Substitutions in a nanobody against a DUF4920 domain protein

The target was a DUF4920 domain-containing protein from Gammaproteobacteria, and the site was a group of loops together with neighbouring strands and a helix.

Target sequence: MNPRILTGLLAAAFLTNAALADDAVIRLSEPVSTTETHEDFGTELPESDTLHSLGSAISKLDQLTGQSLLIETEIQQVCQKKGCFFIARDGDAVARVRFQDYGFFIPTDSAGKTVKLAGTLERVELTPEQSAHFAEDLGQDAEAGGMAEFEYQIMATSVRIPRA

Starting nanobody (VHH): QVQLQESGGGLVQAGGSLRLSCAASRSIPSIIAENWYRQPPGMQRELVATITGGGNTNYADSVKGRFTISRDRARNTVYLQMNSLKPEDTGVYYCNAFVAVNGPYDEEEYWGQGTQVTVSS

The two are predicted to dock like this:
């Protein structure tokens, strides 16, 4: 039995290499609040009387424009380079979530989690070039991306992400 | 095109200090984040410090309390002040700028060529 084989299996930083693999998680920002159940990024998540779903917020956009909202949504996809935006989804409702002043980022492994965020919701018109990026950010090579004329955006000040 | 150039590396005794500079060839209008990375001998490049476009900073645990990242927009320069240096801090230090283009829809990333930091025991 070759002890080098056992050393290669045990002493290889393989136990730490999960963090060093090609798919290593990037966390450029430290959470501002951490509990047993969640991490808050940006600011600590504010209290609000009303929690919107993404779809409900979009349906009421004319009434809600300019207001900071508390929204619950699923993260569909996170920017893998730095975590500097994410795509939120609630059924057919989709929005790009940006971070105010590029002040904070979220972990790149946050896709699939249901999160709460605080931010302002807007409808943004797209150029044809921007429509292609929109489809790409949705994970689609879809031809339909070149046809989108607008997207919904949220400028977020806080994102609460479950730890598990 | 933006070019980044690091300077300020060198040989220093443990416990000493160095200040690294990263000068950009021109102003960068839409900064998402500026970073310092390092590559220790025989290891992969690792993140050391971040300053966001909004000015908030974050540090790797191994350097917290010892290193400070800062930005001088007038000089197009980012700094890394490194205090209480340890032999483990030895490596090639790279500056990095992550930049938004076409509003929020595209990004570009720029890297410097690196500067060697060697901390002797």
């Amino acid at each position: 039995m070759n002890p080098r084989i056992l050393t290669g299996l045990l002493a290889a930083a393989f136990l730490t290499n999960a963090a060093l693999a090609d798919d290593a998680v990037i966390r450029l920002s430290e959470p501002v609040s951490t509990t047993e159940t969640h991490e808050d990024f940006g600011t600590e998540l504010p209290e609000s009387d009303t929690l919107h779903s993404l779809g409900s917020a979009i349906s009421k956009l004319d009434q809600l424009t300019g207001q900071s909202l508390l929204i619950e949504t699923e993260i569909q996809q996170v920017c893998q380079k730095k975590g500097c935006f994410f795509i939120a989804r609630d059924g057919d409702a989709v929005a790009r979530v940006r971070f105010q002043d590029y002040g904070f980022f979220i972990p790149t492994d946050s896709a699939g989690k249901t999160v709460k965020l605080a931010g302002t919701l807007e409808r943004v018109e797209l150029t044809p070039e921007q429509s292609a990026h929109f489809a790409e950010d949705l994970g689609q090579d879809a031809e339909a991306g070149g046809m989108a004329e607008f997207e919904y955006q949220i400028m977020a000040t806080s994102v609460r992400i479950p730890r598990a | 095109q933006v070019q980044l150039q690091e300077s300020g590396g060198g040989l220093v005794q443990a416990g000493g200090s160095l200040r690294l500079s990263c000068a950009a060839s021109r102003s960068i209008p839409s900064i998402i984040a500026e970073n310092w990375y390092r590559q220790p001998p025989g290891m992969q490049r690792e993140l050391v410090a971040t300053i966001t476009g909004g000015g908030n900073t974050n540090y790797a645990d191994s350097v917290k309390g010892r290193f400070t990242i800062s930005r001088d927009r007038a000089r197009n320069t980012v700094y890394l002040q490194m205090n209480s240096l340890k032999p483990e801090d030895t490596g090639v230090y790279y500056c990095n700028a992550f930049v938004a283009v076409n509003g929020p829809y595209d990004e570009e990333e720029y890297w410097g060529q690196g500067t060697q930091v060697t901390v002797s025991s």

Numbering runs sequentially along each chain, without an antibody scheme. At the start, the binder's CDR2 lay against the target loops around L28 and D101 to F105. CDR3 reached from target K81 and K82 to the helix carrying E129, Q130 and H133. All structures and changes in binding came from computation, and none was measured. Each round was built on, and compared with, the best design so far, called the reference.

Round 1 introduced D106N, and the binder was predicted to bind about as before. This CDR3 residue rested against target H133, and the amide kept that contact while adding a hydrogen bond to it. The negative charge seemed dispensable, but the starting design remained the reference.

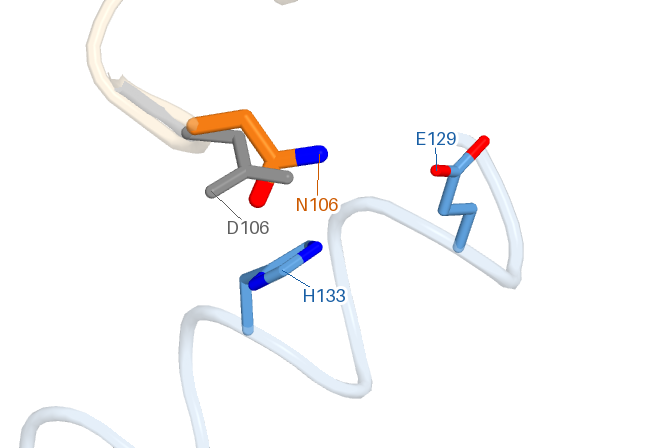
D106N beside target E129 and H133, with the old side chain gray, the new one orange and target residues blue. The close-ups each come from a single predicted structure, whose polar contacts are dashed; some don't hold up in repeat predictions, and the text doesn't count them.

Round 2 put T52N on the binder, and predicted affinity increased. In CDR2, threonine had hydrogen-bonded to the backbone of target Y102 and G103 while lying against G103 and F105. Asparagine kept all of this except the Y102 bond, so the contacts did not explain the gain. T52N was carried forward.

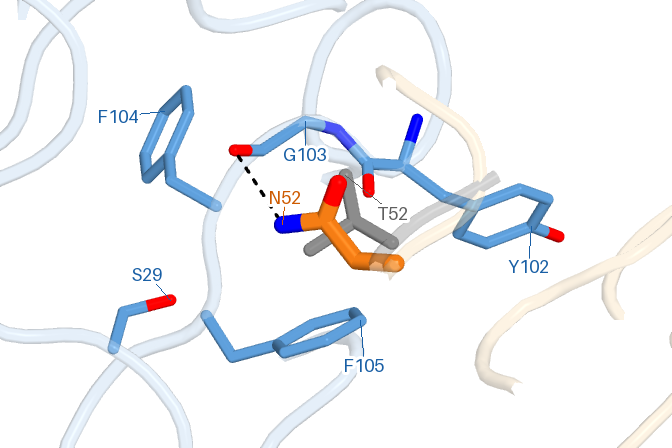
T52N with target S29 and the loop from Y102 to F105.

In round 3, modelled binding after N52H was reduced. Histidine gave up the bond to the target's G103 backbone and bonded instead to S29 and the L28 backbone, while binder L47 also met L28. The small amide may have suited the G103 loop better than a ring did, whatever the ring gained nearby. N52 stayed.

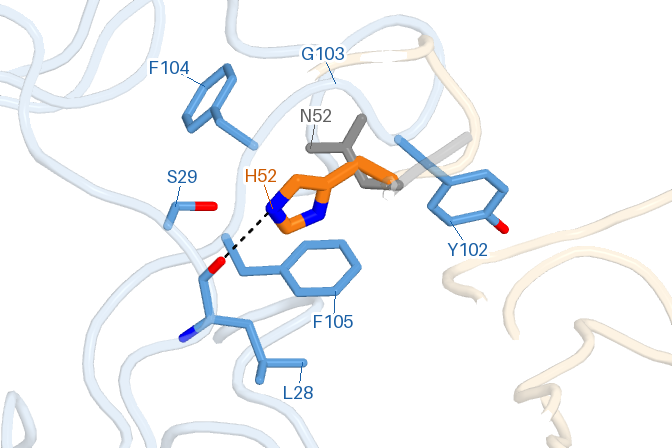
N52H with target L28, S29, G103 and F105.

The N52W/N58W/A100L variant of round 4 was predicted to be a far weaker binder than the reference. The two CDR2 asparagines had bonded to the target backbone at G103 and L28, and A100 in CDR3 had touched target Y102. The variant could not be placed reliably, so there were no new contacts to interpret. Crowding by the larger side chains was plausible, but no single substitution could be blamed.

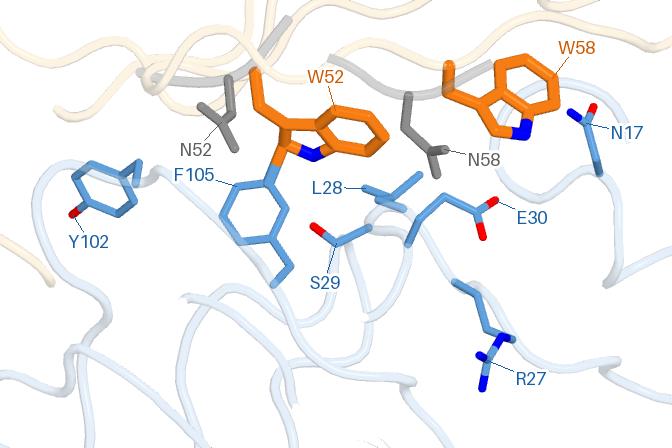
N52W and N58W with target R27, L28, S29, Y102 and F105.

Carrying I32V/N102G/Y105P in round 5, the binder was severely impaired in predicted binding. Its CDR3 Y105 had nestled among target R96, L126, Q130, H133 and E151, with hydrogen bonds to H133, E151 and Q153. Proline kept only a contact with H133. Glycine at binder 102 lost the bond to target Q130, whereas V32 in CDR1 kept the isoleucine's partners. The pose shifted, and binder E109 lost its salt bridge to target K82. Removing the tyrosine probably contributed, though this round did not isolate it.

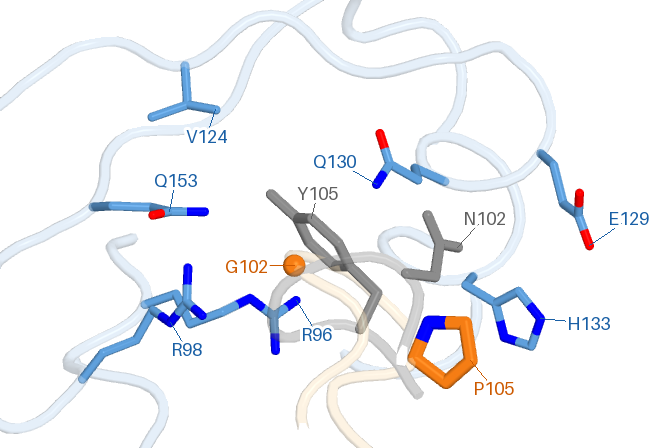
Y105P and N102G with target R96, R98, Q130, H133 and Q153.

Relative to the reference, I31Q/N52E/N58R in round 6 made the computed interaction far weaker. Binder I31 had only grazed target Y102, while N52 and N58 had both bonded to target backbone. No dependable pose emerged for the variant. Charged groups may have been costly to bury in place of those amides, but that remained a guess. The reference still carried only T52N.

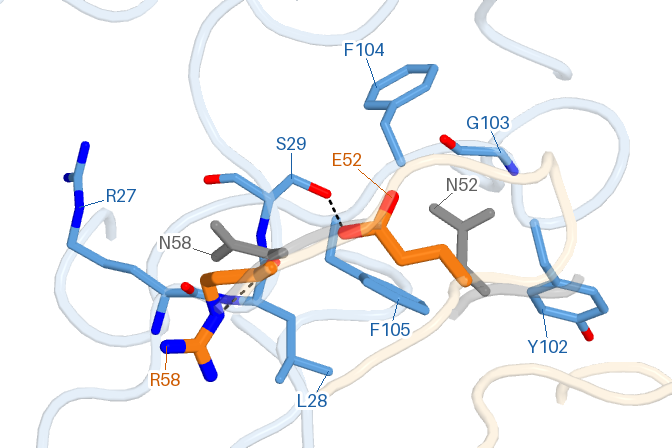
N52E and N58R with target R27, L28, S29, G103 and F105.

Round 7 brought in D106E/E107Q/E109D, and the binder was now expected to bind more readily. Within CDR3, E106 held the hydrogen bond to target H133 that aspartate made in the current reference, although it sat near the like charge of target E129. Residue 107 stayed marginal, and the salt bridge from 109 moved from target K82 to K81. Backbone-mediated bonds from binder N58 to target L28 and from binder Y105 to target H133 disappeared. These mixed changes pointed to no clear cause, and all three substitutions were carried forward.

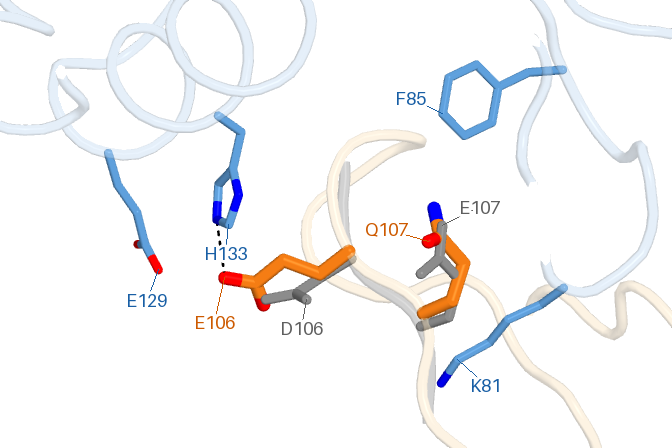
D106E and E107Q with target K81, F85, E129 and H133.

With G54L/F98T/Y105F on the binder in round 8, predicted affinity fell sharply. Binder F105 kept the tyrosine's packing but, lacking the hydroxyl, lost the bonds to target E151 and Q153. In CDR2, L54 leaned on target D101 and G103, but the backbone bonds from binder 53 and 54 to target Y102 and D101 were gone, perhaps because that turn needed glycine's flexibility. T98 in CDR3 left target K81 and bonded to K82, which lost its bond to binder Y37. Any of these could have mattered, and none of the substitutions was kept.

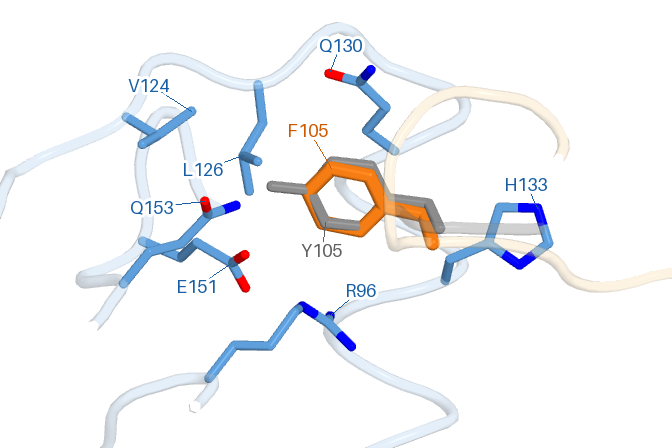
Y105F among target R96, L126, Q130, H133, E151 and Q153.

In round 9, modelled binding after T50M improved. The short CDR2 threonine had scarcely reached target L28, whereas methionine lay against both L28 and F105. A long, flexible, nonpolar side chain probably filled the space beside these hydrophobic residues. Binder A33 also gained contact with target K82, and binder N58 recovered its bond to the L28 backbone. T50M joined the reference.

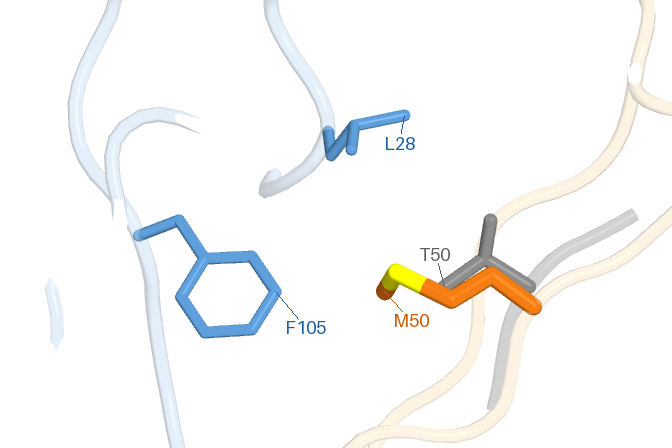
T50M beside target L28 and F105.

The N52H variant, made in this new background in round 10, was a weaker predicted binder than the reference. Here asparagine had bonded to the backbone of both target Y102 and G103. Histidine again redirected its bonds to target L28 and S29, and binder D109 lost its salt bridge to target K81. The repeat suggested that the choice of hydrogen-bond partner mattered here, and N52 was retained.

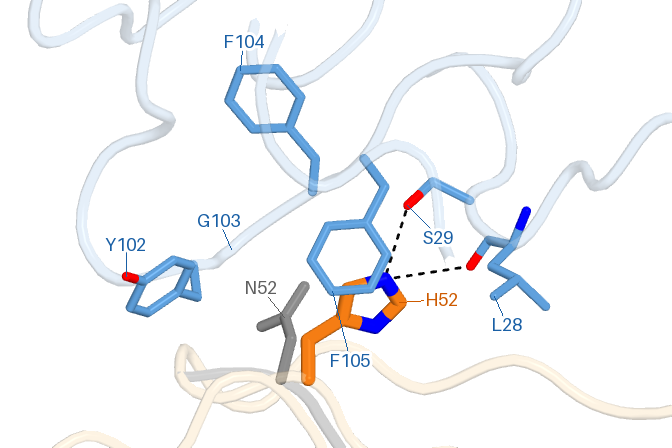
N52H with target L28, S29 and Y102 to F105.

Carrying E106Y in round 11, the binder was essentially unchanged in predicted binding. Tyrosine replaced the like-charge pairing with a hydrogen bond to target E129 and still lay against H133, though it no longer bonded to it. Binder Y105 regained its backbone bond to H133. As with D106N, the position looked tolerant, and E106 stayed.

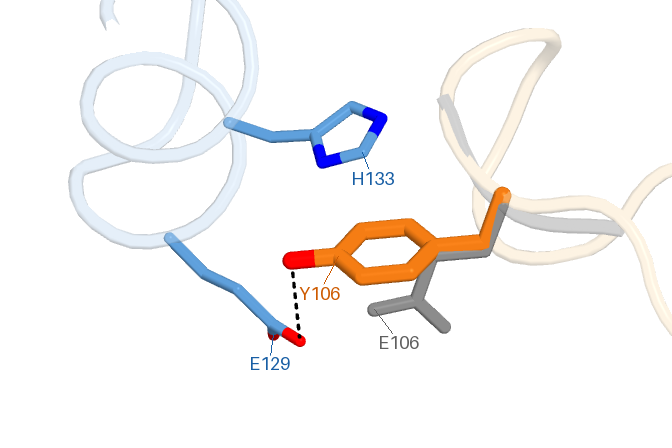
E106Y beside target E129 and H133.

Relative to the reference, I31L/M50V/N102Q in round 12 made the modelled interaction much weaker. Binder residue 31 remained peripheral. Valine at 50 lost target F105 and only brushed L28, much like the original threonine, while binder Q102 exchanged the bond to target Q130 for contact with E129. Shortening residue 50 was a likely contributor given round 9, but its share could not be separated. The set was dropped.

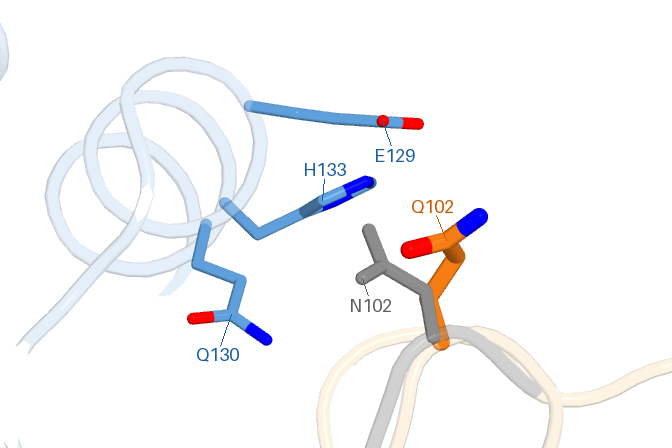
N102Q with target E129, Q130 and H133.

Round 13 introduced N35W, and the binder was predicted to bind far less readily. This CDR1 asparagine had been barely within reach of target K82. Tryptophan contacted both K82 and L28, but the pose moved, separating binder M50 from target F105 and binder A33 from K82, and breaking the D109 salt bridge to target K81. The ring apparently needed more room than was available, and it was not kept.

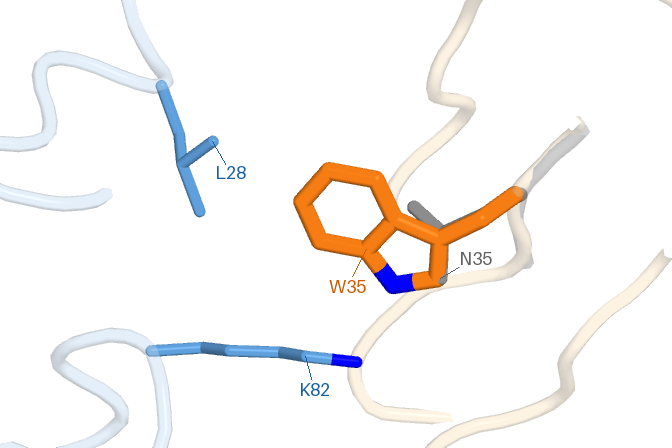
N35W with target L28 and K82, the old binder laid onto the new pose.

With Y105P alone on the binder in round 14, predicted affinity decreased. Proline touched target R96 and H133 but lost the packing against L126, Q130 and E151 and the bonds to E151 and Q153. Its small ring could presumably supply neither the tyrosine's broad surface nor its polar tip. Y105 stayed.

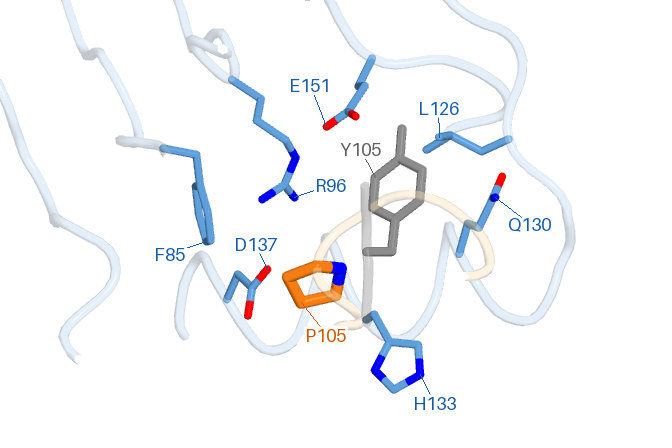
Y105P among target R96, L126, Q130, H133 and E151.

In round 15, computed binding after I32L was greatly reduced. Both isomers sat against target C84, Y102 and F105, so their partners alone did not explain it. Elsewhere, binder M50 lost target F105, binder A33 lost target K82, and binder N52 lost its bond to target Y102, although CDR3 gained contacts with target C84 and K81. Moving the side chain's branch point may have disturbed the neighbouring fit. I32 was retained.

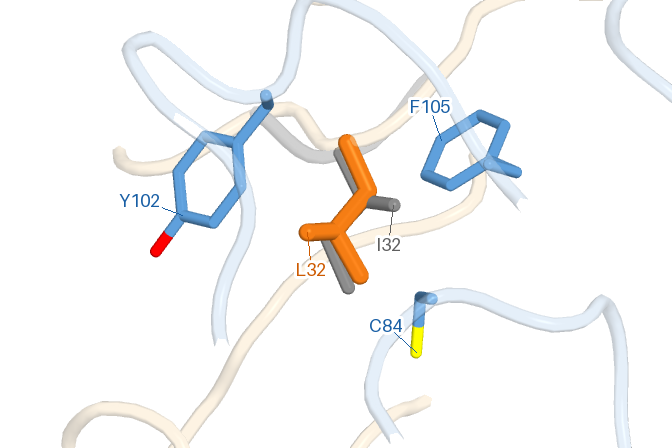
I32L against target C84, Y102 and F105.

The I32M/N102R/Y105P variant of round 16 was predicted to be a much weaker binder than the reference. Binder M32 lost target F105, and proline at 105 made only glancing contact with target H133. Binder R102 formed a salt bridge to target E129 and a backbone bond to Q130, but any benefit was apparently outweighed. Of these substitutions, only Y105P had been tested alone.

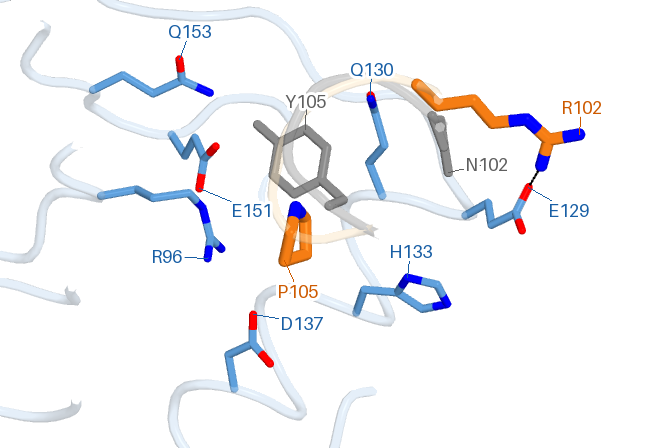
Y105P and N102R with target R96, E129, Q130, H133 and E151.

The best design overall was T50M/T52N/D106E/E107Q/E109D, predicted to bind far better than the start, with a confidently modelled interface.

Final sequence: QVQLQESGGGLVQAGGSLRLSCAASRSIPSIIAENWYRQPPGMQRELVAMINGGGNTNYADSVKGRFTISRDRARNTVYLQMNSLKPEDTGVYYCNAFVAVNGPYEQEDYWGQGTQVTVSS

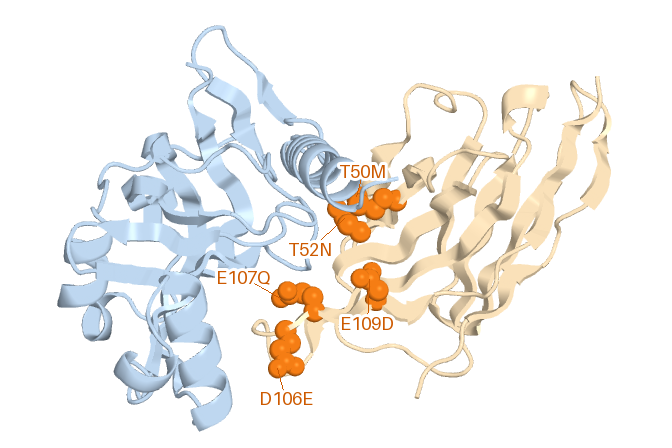
The whole final complex, with the target pale blue, the binder pale orange and side chains that differ from the start as orange spheres.

Against this target, the predictions favored well-fitted nonpolar side chains around its F105 and L28: isoleucine at binder 32, where even leucine fared badly, and a long methionine at 50. They favored asparagine at binder 52 for bonding to the target's loop backbone, and tyrosine at binder 105, with its ring against the helix and its hydroxyl toward target E151 and Q153. The best design also kept backbone bonds through its G53, G54, N56 and N58, and engaged target K81 and K82 with Y37, F98 and an acid at 109, though none of these was tested alone. Binder 106 accepted varied polar side chains. The predictions argued against histidine at 52, tryptophan at 35 and proline at 105 and, less certainly, against bulky or charged pairs at 52 and 58.